The starting design is an 87-residue helical minibinder, set against a TetR family transcriptional regulator from Actinomycetes. Every structure here is modelled, and any effect on binding is a computer's prediction, not a measurement.

The target sequence is MSRPQEIPDPLPVDDPVLRAAVAMFDRDGWIDARALAQEAGIGRATLYRRYGDRDRLLGEVIWSIATAEFARVHPRCRGRGAEGIADLVHAILHTSAQLPSMRRFLADHPETALRVMTSRDGVMQHRLISTLTRIVRAEIGEPDDTDAATLAYAVTRVGESFYYRELITGEPADIDAAAVVIRRLLR

The binder begins as MSEENKKKTREVLEKLRKIAKEIRKTGKASESTREEVISLLFLLVKYSDFHESHFDLLYEYAADPSNPPLELAEMVEIAIENVEKAL

Predicted structure:
Amino acid sequence: MSRPQEIPDPLPVDDPVLRAAVAMFDRDGWIDARALAQEAGIGRATLYRRYGDRDRLLGEVIWSIATAEFARVHPRCRGRGAEGIADLVHAILHTSAQLPSMRRFLADHPETALRVMTSRDGVMQHRLISTLTRIVRAEIGEPDDTDAATLAYAVTRVGESFYYRELITGEPADIDAAAVVIRRLLR
Amino acid sequence: MSEENKKKTREVLEKLRKIAKEIRKTGKASESTREEVISLLFLLVKYSDFHESHFDLLYEYAADPSNPPLELAEMVEIAIENVEKAL
């Protein structure tokens, strides 16, 4: 049983292993642990110790990619309340849906992709909800009958339901619909 | 995880620990030893809450006889530590 709530801090953006892993993922939509260790100039045991498994490494990589897009988009969305939050989520999901590496990853490894992105044992869910909680609180505050964390959880689920829709129901992803629903949810 | 499964998990970990010690003592890891590591990892997945993906890197390492025995032992020890933290 994984220990709940123990999520490591994100790797530094200038970590050379992370940089190599991001480059490999951008190229292949996957991580080959032997090739990565070789490219980074470290032992396979060192790689395993630092990251634990492939799922964790993929999670760190995808988080790094998402964080870079967040930094680019967030300034244009600040101070706009619910509309800003919806536009932010739309921009990040839209960019992700257009990345060839993400498309390949989802197409070639759908079970791994869902596990990495949504598993309680992974880094993505906790970090996404924590980040959105801070943004919801800053943009719209705490509602009388719930809190920013509950809203952020719901926004996350709505975004994911439309982003992964093809994997779940066979219908194409619909990022525009996700943004519309999120906007209504947060009003 | 049930108490019965926790007990079974600890028994598998002890077997893995003995294998890692023997590899370190001899500097060798035969094909049968590598197969035993893989079989014990499968039992860990069966008894614990860990998804098989938690052991992918070790499975891959153990399955390749060209990988050095002493690093295999180190990787087995890392897996033991990770599972023990979750018990």

The binder presents its third and fourth helices. L57, M75 and I78 gather around the target's Y48, with the latter two also covering its A45. Polar contacts surround this patch: the binder's S53 and H54 hydrogen-bond to the target, while its E60, D64 and E74 pair with target arginines. Each design mutates the best one so far, which we call the parent.

We begin with D to V at position 49 and Y to E at position 61. The binder's D49 has no steady contact, and its Y61 rests against the target's R44. The calculation has no real preference, so the parent stays. V49 finds no partner, while E61 still lies against R44 and adds a salt bridge. With neighboring contacts also shifting, gains and losses may simply cancel.

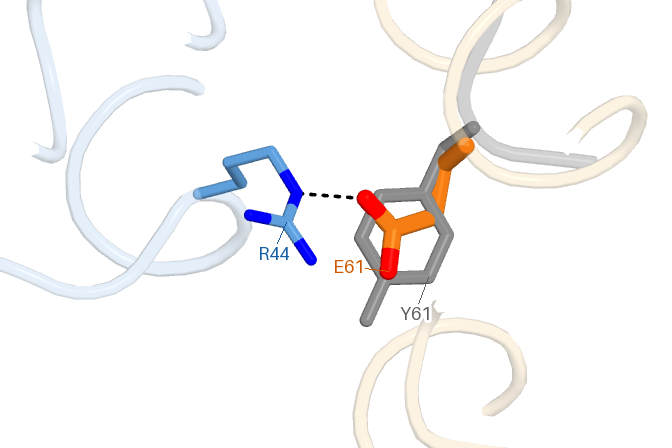
Y to E at position 61 beside the target's R44, with the old side chain gray, the new one orange and target residues blue. In every panel, a dashed line is a polar contact in that particular model; a bond that most other predictions lack is treated as absent in the text.

Next is L to R at position 57, where the leucine nestles among the target's Y48, D53 and R54. This design is strongly disfavored by the calculation, and no reliable bound arrangement emerges. A long, charged side chain probably suits this snug site poorly, especially beside a target arginine.

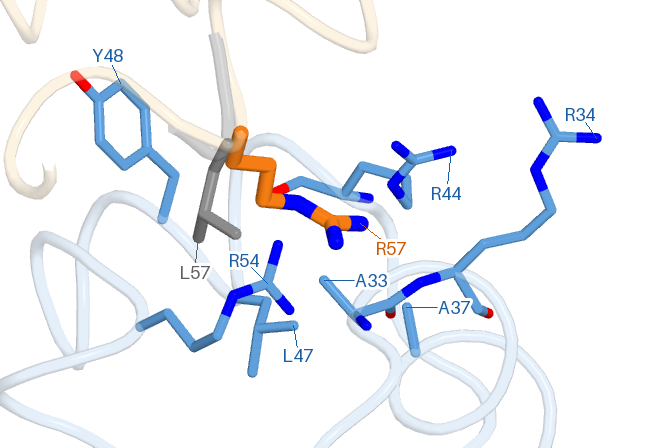
L to R at position 57, overlaid on the parent's pose, with target residues including R44, Y48 and R54.

Now we pair L to V at position 58 with A to K at position 79. Both original residues touch the target's Y48. The calculation heavily disfavors the pair and cannot place the binder with confidence. Valine may fall short of the ring, or lysine may bury a charge beside it; we cannot tell which matters.

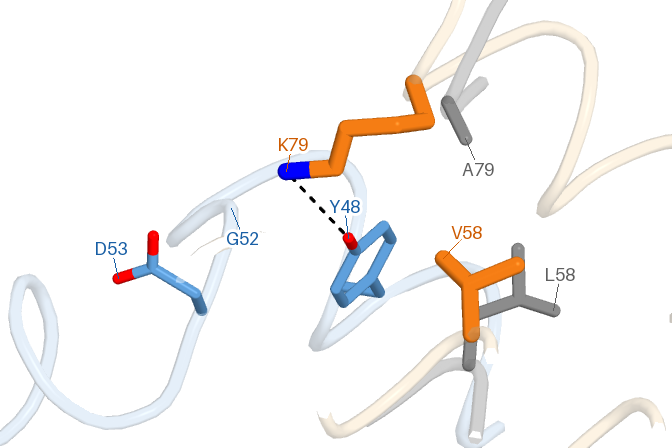
L to V at position 58 and A to K at position 79, with the target's Y48, G52 and D53.

Take D to N at position 64 with K to R at position 85. D64 forms a salt bridge with the target's R34, and K85 only grazes its R3. Mild as they look, the mutations are sharply disfavored, and the docking becomes uncertain. Losing the charge opposite R34 is a plausible cause, though it is not tested alone.

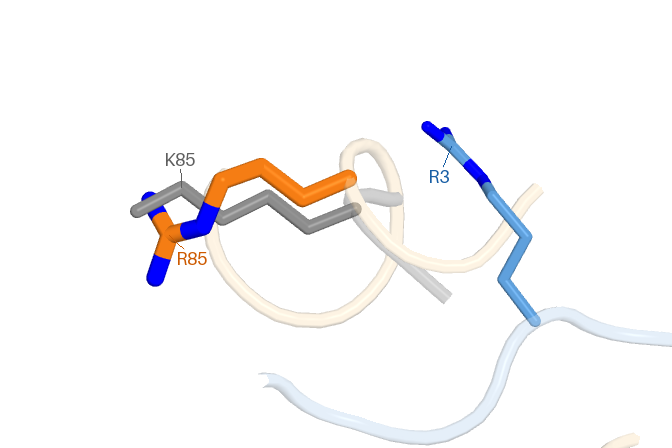
K to R at position 85, near the target's R3.

The next design has E to D at position 71 and A to S at position 79. E71 lies against the target's R44 and A45 and hydrogen-bonds to their backbone, while A79 touches its Y48. The result is strongly disfavored, with no dependable complex. Aspartate may be too short to reach that backbone, and serine adds polarity to a nonpolar contact.

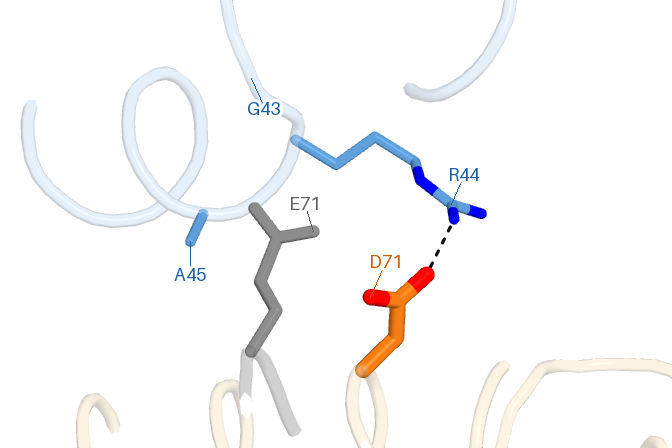
E to D at position 71, with the target's G43, R44 and A45.

Then come M to L at position 1 and H to F at position 54. M1 has no lasting contact, whereas H54 hydrogen-bonds to the target's D53. The calculation disfavors this by a wide margin, leaving the binder's position unresolved. Phenylalanine cannot make that hydrogen bond, so it is the likelier cause.

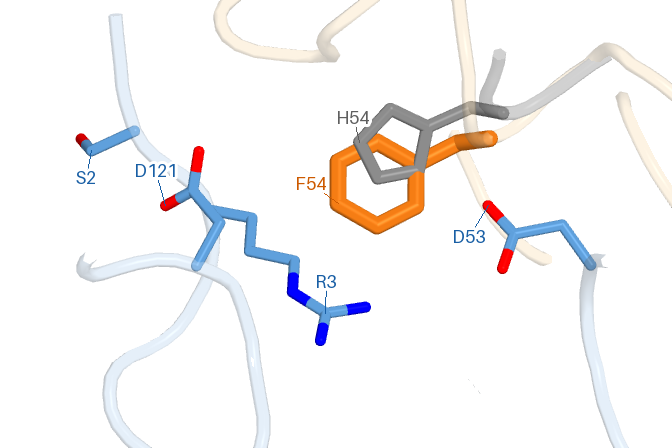
H to F at position 54, with the target's S2, R3, D53 and D121.

Consider E to K at position 31 with A to M at position 79. E31 has no steady partner on the target, and A79 touches its Y48. This design is favored by the calculation and becomes the parent, with both mutations carried forward. K31 makes no steady contact either, while M79 lies against Y48 and the binder's L58 eases away from it. Flexible, nonpolar methionine may cover the ring better than alanine, though K31 could contribute indirectly.

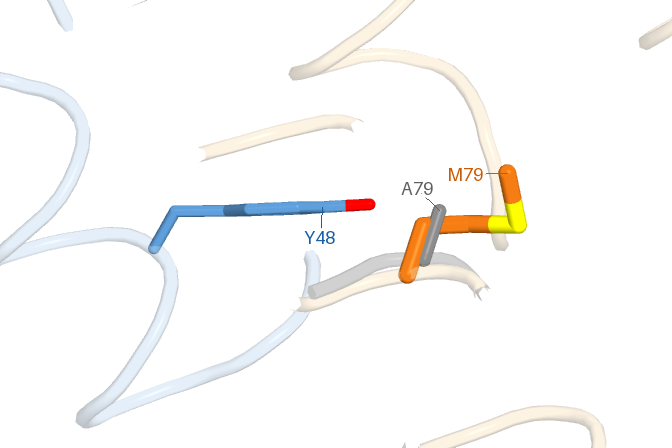
A to M at position 79, beside the target's Y48.

From this parent we make L to H at position 57, the leucine seated among the target's Y48, D53 and R54. Histidine is heavily disfavored, and the model finds no convincing fit. Like arginine, it is more polar than leucine and differently shaped, which suggests the site needs compact, nonpolar packing.

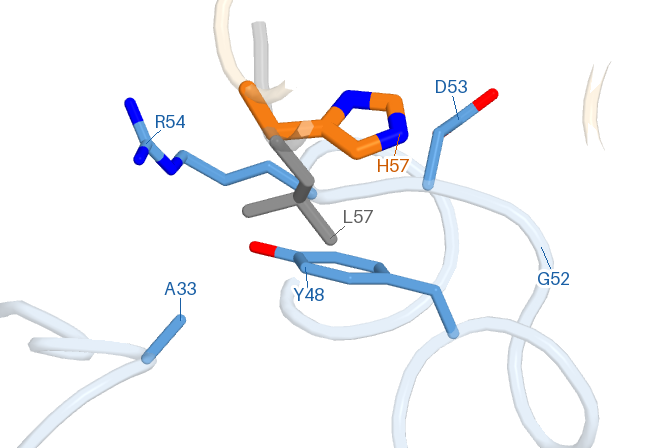
L to H at position 57, with target residues including Y48, D53 and R54.

Now come N to W at position 67 and I to F at position 78. In this parent, N67 hydrogen-bonds to the target's R34, and I78 sits against its A45, Y48 and R49. The calculation strongly disfavors them and yields no trustworthy arrangement. Phenylalanine could crowd the helix contact, and tryptophan probably forfeits the bond to R34.

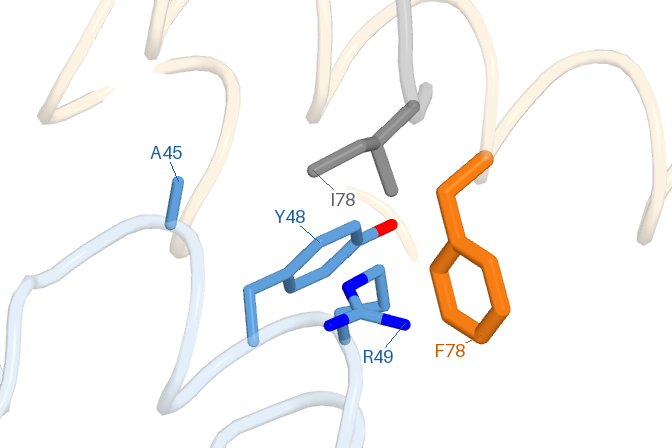
I to F at position 78, with the target's A45, Y48 and R49.

We turn to H to Y at position 51 with L to M at position 58. H51 leans on the target's R115, and L58 now just brushes its Y48. Together they are sharply disfavored, and the binder's placement is in doubt. The larger ring may fit badly beside R115, but the contacts do not settle the cause.

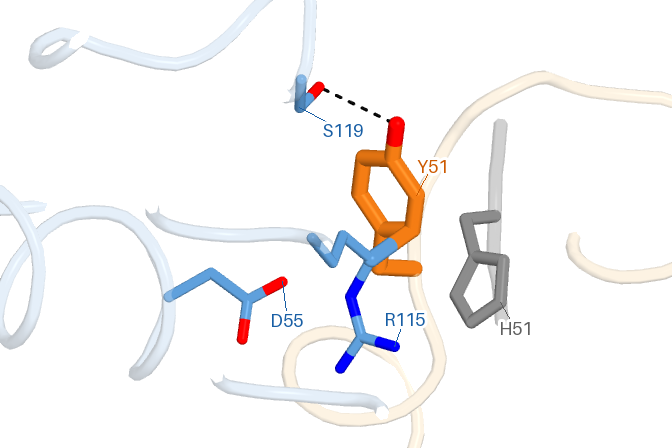
H to Y at position 51, with the target's D55, R115 and S119.

Here L to H at position 57 returns, alongside N to D at position 67. The leucine contacts the target's Y48, D53 and R54, and the asparagine bonds to its R34. The combination is far less favored than the parent and has no reliable docking. Histidine does this alone, so we learn only that an acid near R34 does not rescue it.

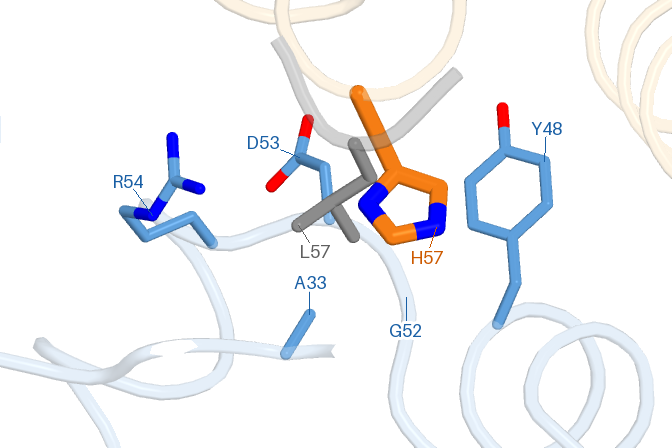
L to H at position 57 in the paired design, with target residues including Y48, D53 and R54.

Another design combines S to H at position 53 with M to I at position 79. The binder's S53 hydrogen-bonds to the target's D55 and R115, and its M79 touches the target's Y48. The calculation disfavors this heavily and settles on no clear complex. Histidine may be too bulky for serine's niche, or branched isoleucine may meet the ring awkwardly.

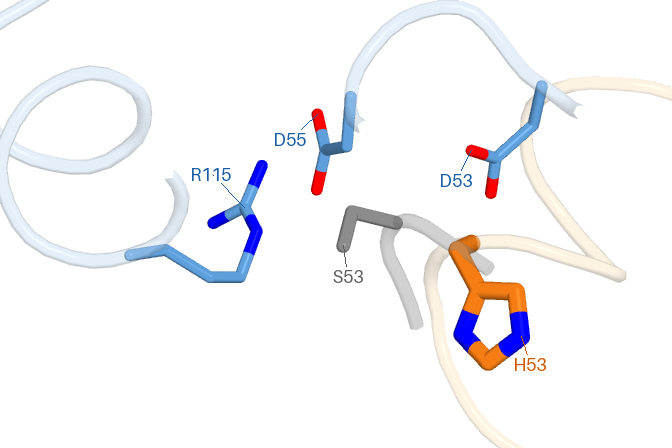
S to H at position 53, with the target's D53, D55 and R115.

Next, E to L at position 74 replaces a glutamate that touches the target's A45 and forms a salt bridge with its R49. It is strongly disfavored, and the bound arrangement becomes uncertain. Leucine could cover an alanine but cannot pair with an arginine, so the charge probably matters.

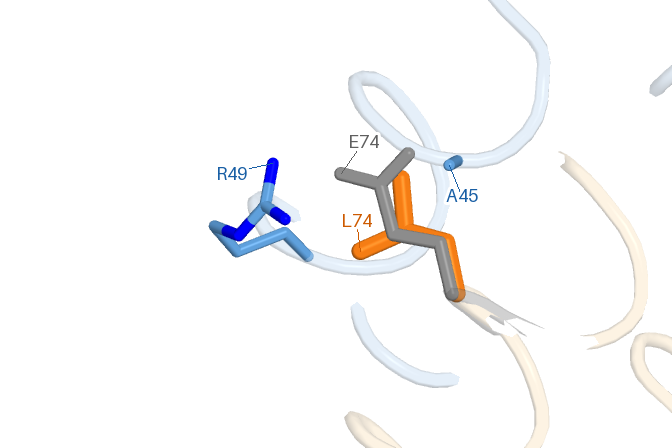
E to L at position 74, overlaid on the parent's pose, with the target's A45 and R49.

With S to Y at position 66, we change a loop residue that only skims the target's R34. The calculation disfavors it by a large margin. Y66 makes no steady contact with the target, and the contacts do not explain so large an effect.

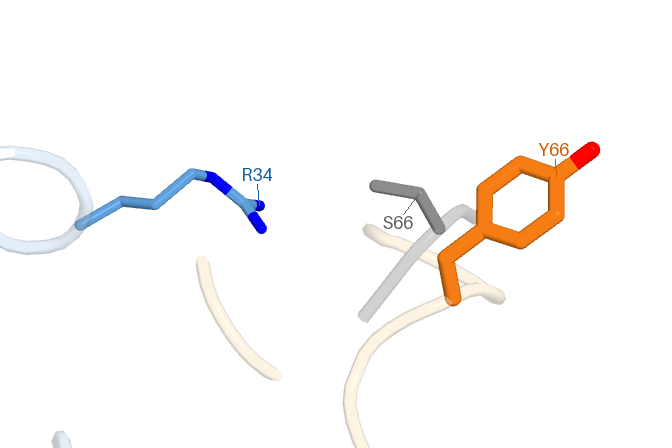
S to Y at position 66, near the target's R34.

Now we make H to N at position 54, where the histidine hydrogen-bonds to the target's D53. The calculation favors this design, and it becomes the parent. N54 keeps that bond, the binder's D56 gains one to the backbone of the target's R54, and its L58 returns to the target's Y48. A smaller hydrogen-bond donor may let the helix settle closer, which also fits the outcome of the phenylalanine design.

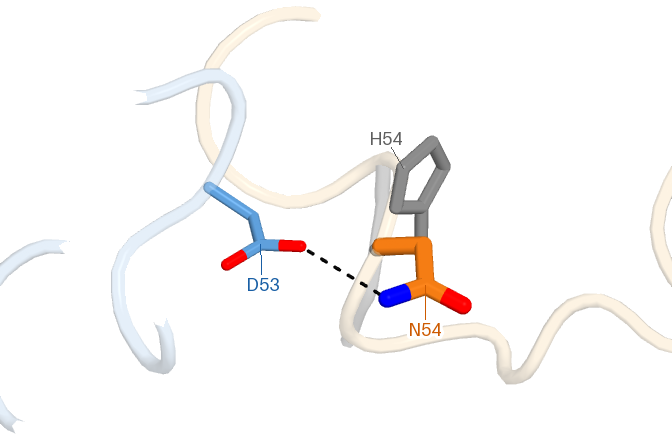
H to N at position 54, beside the target's D53.

On that background comes M to I at position 75, where methionine lies across the target's R44, A45 and Y48. Isoleucine is heavily disfavored, leaving no credible placement. Being nonpolar is apparently not enough: a shorter, branched side chain probably cannot follow the same surface.

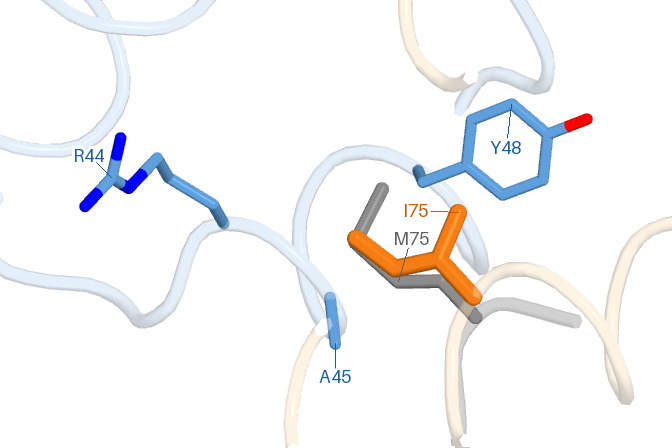
M to I at position 75, with the target's R44, A45 and Y48.

Then there is E to P at position 52, a residue with no steady target contact. The design is neither favored nor disfavored, and the parent stays. P52 makes no steady contact either, and it sits at the start of the third helix, where proline is often tolerated.

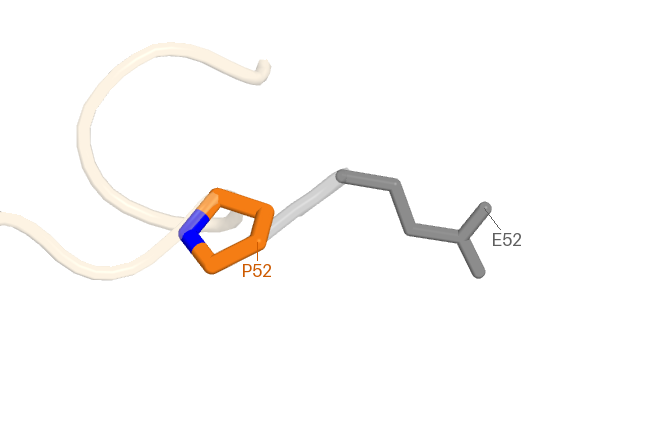
E to P at position 52, with no target residue close enough to be drawn.

The best design overall therefore carries E to K at position 31, H to N at position 54 and A to M at position 79. The calculation favors it far above the start and models its interface confidently.

Its sequence is MSEENKKKTREVLEKLRKIAKEIRKTGKASKSTREEVISLLFLLVKYSDFHESNFDLLYEYAADPSNPPLELAEMVEIMIENVEKAL

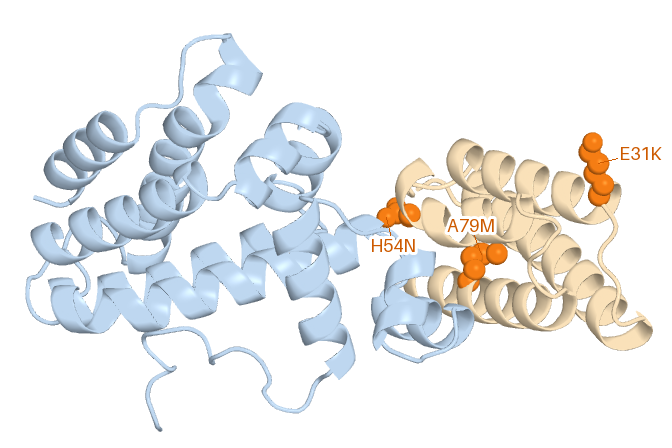
The final complex, with the target pale blue, the binder pale orange and the mutated side chains as orange spheres.

So what does this target want? The predictions favor a closely fitted nonpolar patch around its Y48 and A45, built from the binder's L57, L58, M75, I78 and M79. The clearest evidence is for leucine at 57 and methionine at 75, where even isoleucine is disfavored.

Around that patch, they favor small hydrogen-bonding residues: the binder's S53 for the target's D55 and R115, and its N54 for the target's D53. The binder's E71 reaches the backbone of the target's R44 and A45, while its H51 and Y61 lie against the target's R115 and R44. Acids suit the arginine-rich rim. In the final model, the binder's D56 and E60 pair with the target's R54, and its E81 takes over the salt bridge to the target's R49 from E74, which still touches A45.

The predictions argue against polar or charged residues at 57, a branched one at 75, leucine in place of the acid at 74, and tyrosine at 66. More tentatively, since those mutations come in pairs, they also argue against bulkier rings at 51, 53, 54 and 78, and against shortening E71.